# Fitting a minibinder to a DUF4365 domain

The surface covered here belongs to a DUF4365 domain-containing protein from Verrucomicrobiota. It spans several strands, the edges of nearby helices, and loops that mix aromatic and charged side chains. The binder is a helical protein of 93 residues. Every structure and binding effect below is computed from models, not measured.

Target: MVEVQFHGFTFEKWVRDTIFGGYQGDYMQRWDVPPEANICEIIPAKQRGLPVSIKSAKYGSPIGLGDILRQRQIDRPFLMIVGFWCQRVPSEKWFEEIDVAHFSEKTWSTLWGGLTVENLRQIDAVVKNLSEHYSLVRKQAQTWKRTTAEVATSRIVVNPKIDSKSQRRIQCSLPFDEFWRQVGRVPVQQAHPKLFGRDFPNPIRSSSRTFN

Starting binder: MINISKEELKEALLDKFGDFLDGIDGDLLDEILDDALEFIQEMGSFDALKEAMSEWVDYLQYAEFEGEDEKMSDEEKRRVFRRLLERERRRQR

Modelled complex:
Amino acid sequence: MVEVQFHGFTFEKWVRDTIFGGYQGDYMQRWDVPPEANICEIIPAKQRGLPVSIKSAKYGSPIGLGDILRQRQIDRPFLMIVGFWCQRVPSEKWFEEIDVAHFSEKTWSTLWGGLTVENLRQIDAVVKNLSEHYSLVRKQAQTWKRTTAEVATSRIVVNPKIDSKSQRRIQCSLPFDEFWRQVGRVPVQQAHPKLFGRDFPNPIRSSSRTFN
Amino acid sequence: MINISKEELKEALLDKFGDFLDGIDGDLLDEILDDALEFIQEMGSFDALKEAMSEWVDYLQYAEFEGEDEKMSDEEKRRVFRRLLERERRRQR
Repeated sequence: MVEVQFHGFTFEKWVRDTIFGGYQGDYMQRWDVPPEANICEIIPAKQRGLPVSIKSAKYGSPIGLGDILRQRQIDRPFLMIVGFWCQRVPSEKWFEEIDVAHFSEKTWSTLWGGLTVENLRQIDAVVKNLSEHYSLVRKQAQTWKRTTAEVATSRIVVNPKIDSKSQRRIQCSLPFDEFWRQVGRVPVQQAHPKLFGRDFPNPIRSSSRTFN
Repeated sequence: MINISKEELKEALLDKFGDFLDGIDGDLLDEILDDALEFIQEMGSFDALKEAMSEWVDYLQYAEFEGEDEKMSDEEKRRVFRRLLERERRRQR
């Protein structure tokens, strides 16, 4: 039997180890890095002391943000660090762009357009009504998304996730182009992306895909 | 030790891995969440769970890249995840 070796390196771990002093959170933390751990002098002064969300996404794809109510209710400035990866060959994942978006309360609120917490609470309650069959709830959520004027004004993409099993939720995502608009530059696929001047150690190499 | 509900854990994992987890079968996701819950209740480390999940996502994305994910049953996908959790248990000791 061939032993399968896995390399446990993740983008988030690299960011924490390299930028945030190896900060390790507990299971209940709201932010990947809390304000008190965002203190390194390599981080611009305006960005120090802000909570940090660390995400990764396929290059060119929207960034998954998770639960829509949780994201809509953010009411303070924060940083979003995103690494964008490509699978170049079967054994190699390459992070080809990395950057930080700085969201003020106002900027974040503006992205939602006319979508309010109350709008989202109402549809979330509809989706989570377990006494209704999932197919009806899915149709209701899809119709709500298609016909609600406030949804059409949002730059954050609304993603209802309803199936016959356990999924009764509304997720959201930040478009690739919207992230870069907030950063204020044009992304360029490259082999040596930097975060705060530090090189990401590309590629992430995987061991065998086979388990015997 | 850690008293987290399956729904709370699901929310935390979808926050990090929702791009991938949105695309897997709901029965598989439910089973993966059961395994993850057992792990975090035993080990008390969400970071360790995220490490194992990240490697699992990487593994299945390779399968998709090569067009081999059609050949992997959900049971095989879960078995890989369980082995990654076991490897992570060993690393934590």

Each trial makes replacements in the reference, the best design so far.

## Helix 3 and its neighbours

Problem: Binder K50 forms a salt bridge with target E12, and L84 rests on target F6. Do K50N and L84F bring about stronger predicted binding?

Solution: No, predicted binding weakens. The model cannot place this variant reliably, so the cause is unclear, though asparagine cannot keep a salt bridge.

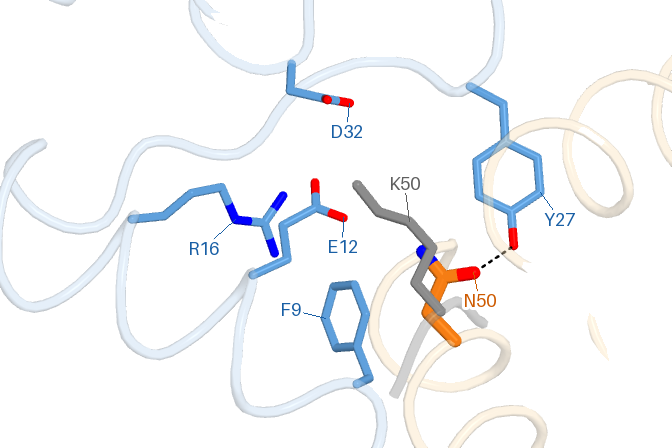
K50N near target E12 and R16, with the old side chain gray, the new one orange and target residues blue. Dashes in these pictures mark polar contacts in a single prediction; a bond that most other predictions lack is treated as absent in the text.

Problem: Binder E55 contacts target F6, H7 and G8, while F65 lies against target Q87, V89 and P90. If we make E55S and F65L, do we lose predicted affinity?

Solution: No, predicted affinity is kept, and the reference stays. S55 only grazes target H7 and G8, and L65 retains just Q87, suggesting that the original contacts contribute little.

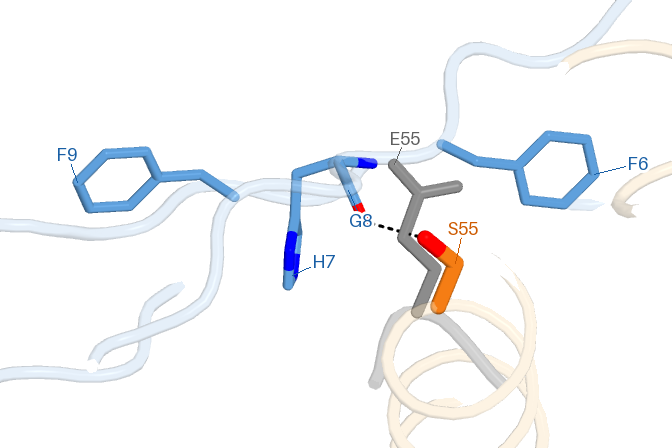
E55S beside target F6, H7, G8 and F9.

Problem: Binder F20 has no lasting target contact. Is the F20R variant predicted to bind less well than the reference?

Solution: No, comparable binding is predicted. R20 approaches the similarly charged target K93 with no evident benefit, and is not kept.

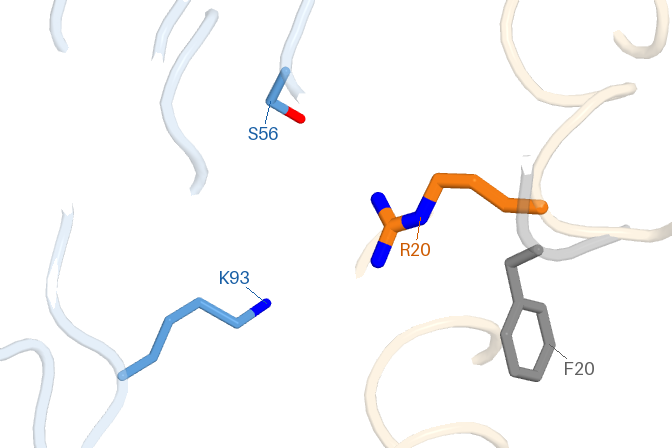
F20R with target S56 and K93.

Problem: Binder I4 touches target Y27, K50 pairs with target E12, D58 pairs with target K93, and Y59 leans on target R209 and F211. Are I4L, K50M, D58L and Y59E predicted to make this a weaker binder?

Solution: Yes, weaker by prediction, with no dependable placement. Losing the charged partners of target E12 and K93 may hurt, but no single replacement can be blamed.

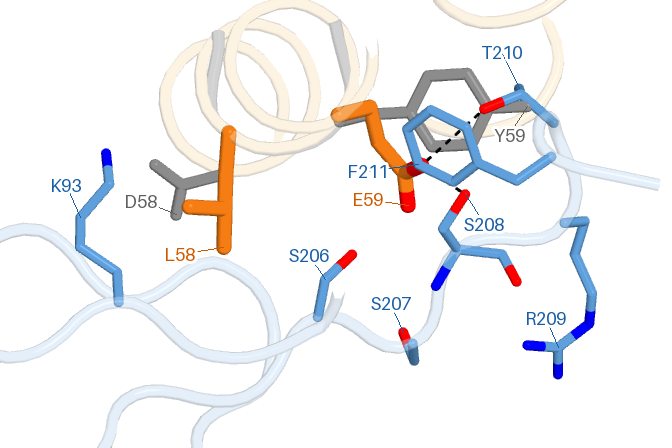
Y59E and D58L near target K93, R209 and F211.

## Across the helical bundle

Problem: Binder L14 touches target R169, D19 hydrogen-bonds to target G64's backbone, G26 skims the target loop around K165, and D58 pairs with target K93. Does a variant with L14F, D19L, G26E and D58W outperform the reference?

Solution: Yes, it is predicted to, and becomes the reference. F14 spreads over target Q167, R169 and Q171, L19 sits on target G64, and E26 hydrogen-bonds to target S164. W58 covers target E92, K93 and I204 through S206. Larger or less polar side chains probably bury more surface, though the credit is shared.

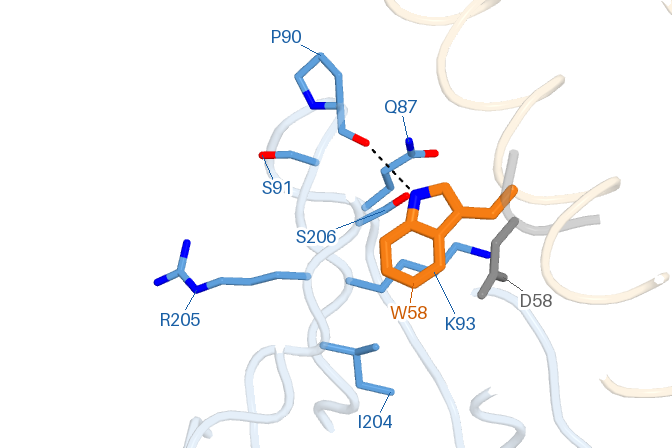
D58W among target P90, K93, I204, R205 and S206.

Problem: Binder A63 brushes target R209, and R87 lies on target H7. Do A63D and R87S strengthen modelled binding?

Solution: No, modelled binding weakens. D63 finds no steady partner, and S87 hardly reaches target F6. Serine may be too short to replace the H7 contact.

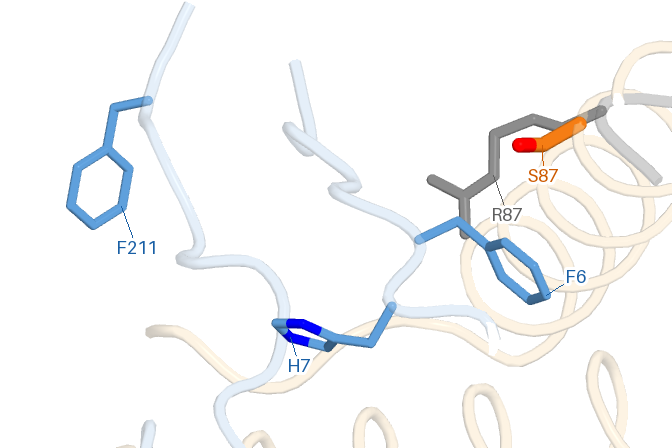
R87S near target F6, H7 and F211.

Problem: Binder Y59 now rests against target S208, R209 and F211. If we make Y59F, do we lose computed affinity?

Solution: No, computed affinity holds, and tyrosine stays. F59 has no persistent target contact, so neither the hydroxyl nor that packing seems essential.

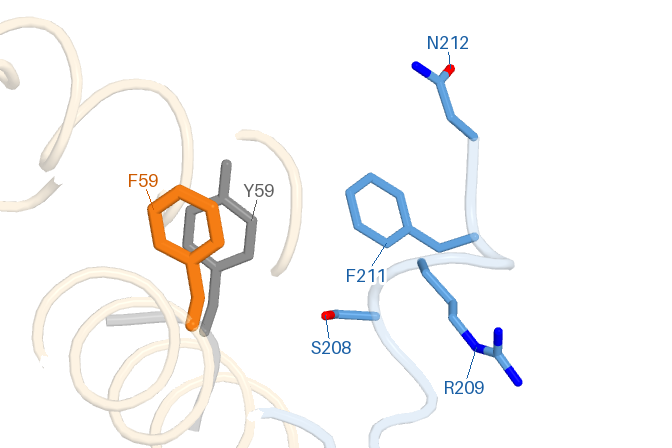
Y59F beside target S208, R209 and F211.

Problem: Binder D47 forms a salt bridge with target R16, and R87 contacts target H7. Is a variant with D47A and R87K expected to bind less well?

Solution: Yes, the prediction is for weaker binding. A47 merely grazes target Q24, and K87 makes no steady contact. Either loss could be responsible.

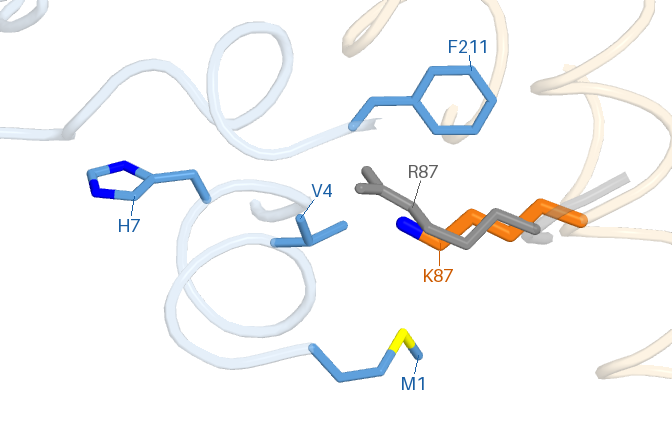
R87K with target V4, H7 and F211.

Problem: Binder K10 hydrogen-bonds to target S166's backbone, and R87 still lies on target H7. Are K10Q and R87E predicted to make this a weaker binder?

Solution: No, a stronger one in the prediction, and both carry forward. Q10 hydrogen-bonds to target S166 and Q167, while E87 forms a salt bridge with target R209. Shedding positive charge plausibly suits this arginine-rich surface.

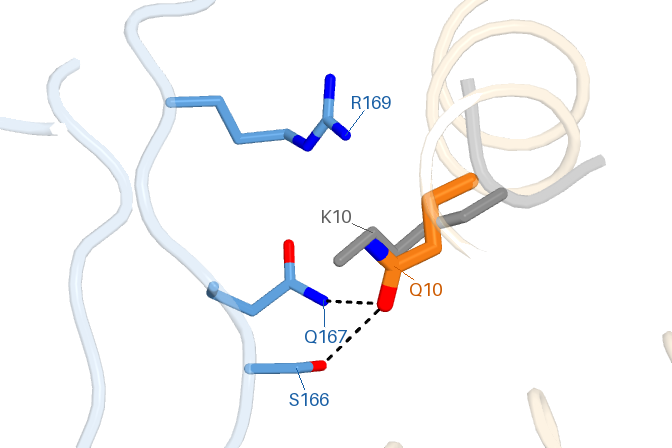
K10Q beside target S166, Q167 and R169.

## Helices 1 and 3

Problem: Binder E8 grazes target M28 and A12 packs against it. D47 pairs with target R16, and W58 covers a target patch including F6, K93 and I204. Does a variant with E8A, A12F, D47E and W58D outperform the reference?

Solution: No, it is predicted to underperform. A8 loses contact, and F12 only brushes target Y27. E47 keeps its bridge but nears the negative target E12. D58 trades broad packing for a salt bridge with target K93, probably a poor exchange.

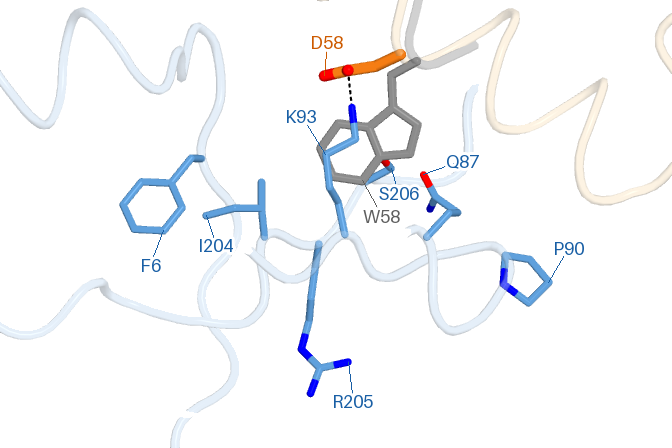
W58D among target F6, K93, I204 and S206.

Problem: Binder L9 skims target M28, E51 skims target G8 through T10, Y59 touches target F211, and Q61 hydrogen-bonds to target K93. Do L9K, E51V, Y59H and Q61P bring about stronger predicted binding?

Solution: No, predicted binding is far weaker, and no credible arrangement emerges. Proline may disrupt helix 3, since it cannot donate a backbone hydrogen bond, but its effect is not isolated.

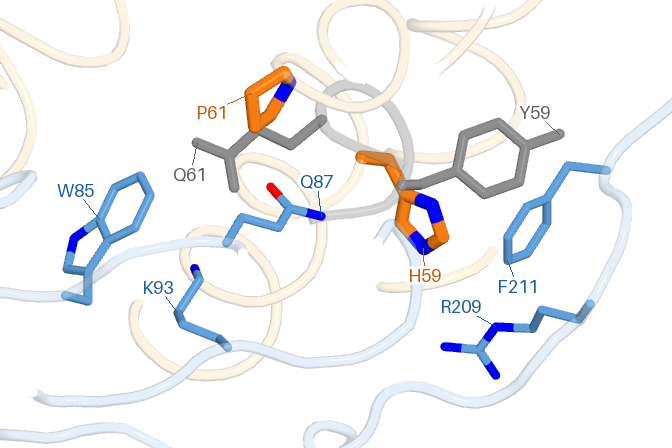
Y59H and Q61P near target W85, K93 and F211.

Problem: Binder L19 sits on target P62 and G64, and W58 covers the patch around target K93. If we make L19E and W58D, do we lose predicted affinity?

Solution: Yes, predicted affinity falls. E19 finds no lasting contact, and D58 again offers only its bridge to target K93. Both sites appear to prefer nonpolar bulk, although they change together.

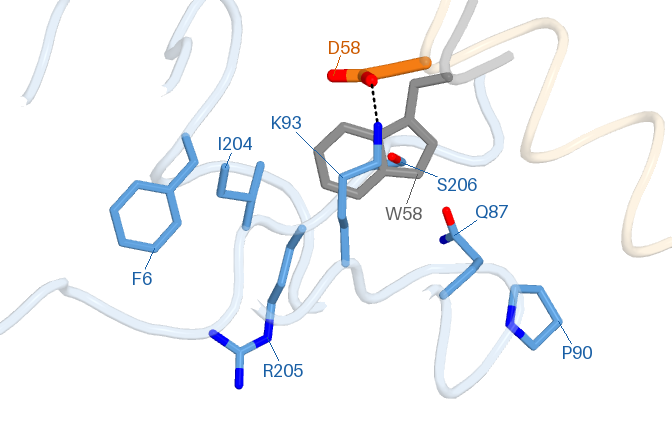
W58D with target Q87, P90, K93 and R205.

Problem: Binder Q10 hydrogen-bonds to target S166 and Q167, and F14 lies across target Q167 and Q171. Is a variant with Q10K and F14L predicted to bind less well?

Solution: Yes, much weaker binding is predicted. K10 returns to target S166 and L14 to target R169, leaving Q167 and Q171 without these partners. The pair seems important, though their separate shares are unknown.

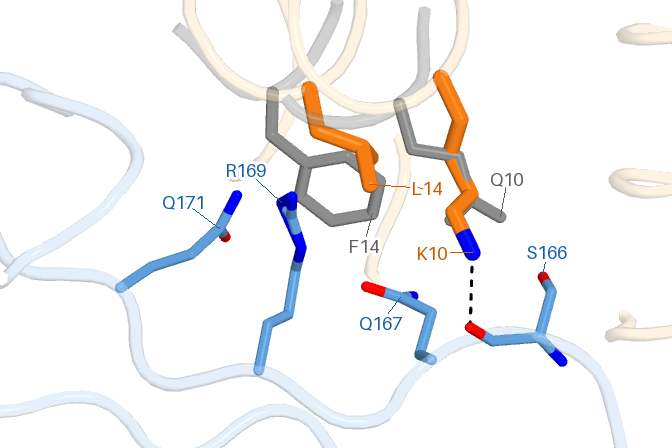
Q10K and F14L beside target S166, Q167, R169 and Q171.

## Along helix 3

Problem: Binder E51 makes only glancing contact with target G8, F9 and T10. Is E51A predicted to make this a weaker binder?

Solution: No, it is predicted to be a stronger one, and it becomes the reference. A51 nestles against target G8. Nearby, binder E55 gains a hydrogen bond to that glycine's backbone, and binder E88 gains one to target H7. A small side chain probably allows a closer fit.

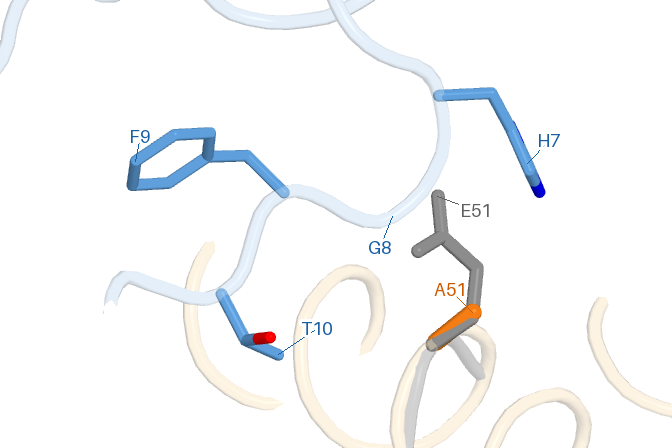
E51A beside target H7, G8, F9 and T10.

Problem: Binder E64 has no steady target contact, while F65 lies against target Q87, V89 and P90. Does the E64K and F65K variant outperform the reference?

Solution: Yes, it outperforms in the prediction, and both are kept. K65 hydrogen-bonds to target Q87's backbone, while K64 remains unengaged. Binder L19 and F20 gain packing, including on target S173 and A57 respectively, so a shift in the whole fit may contribute.

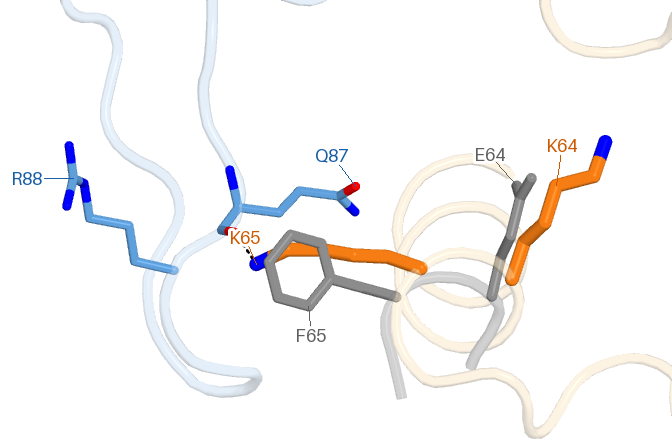
F65K and E64K near target Q87 and R88, with the old binder laid onto the new pose.

## What this target wants

The best design carries K10Q, L14F, D19L, G26E, E51A, D58W, E64K, F65K and R87E. Its predicted binding is far better than the starting binder's, and its interface is modelled with confidence.

Final binder: MINISKEELQEALFDKFGLFLDGIDEDLLDEILDDALEFIQEMGSFDALKAAMSEWVWYLQYAKKEGEDEKMSDEEKRRVFRRLLEEERRRQR

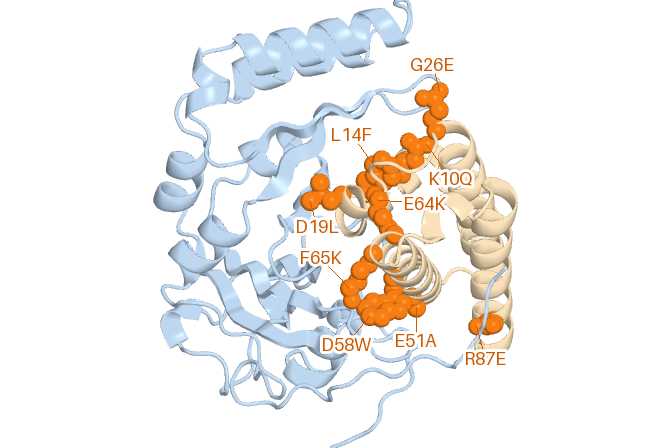
The final complex, with the target pale blue, the binder pale orange and side chains that differ from the start as orange spheres.

The predictions favor a binder helix 1 with neutral, polar Q10 at target S166 and Q167, aromatic F14 over target Q167 and Q171, and nonpolar L19 on target P62 through G64. On helix 3, they favor small A51 against target G8 and broad W58, which finally lies among target F6, W85 and K93. Only the gain from A51 is shown in isolation.

Polar contacts complete the modelled interface: binder D47 with target R16, K50 with target E12, E26 with target R138 and S164, K65 with target Q87's backbone, and E87 with target H7. Binder positions 20, 55 and 59 tolerate some change.

The predictions argue against restoring K10 and L14 together, putting acids at binder positions 19 and 58, removing the charges at 47 and 50, or placing proline within helix 3. Each warning comes from combined replacements, so it is a guide rather than a rule.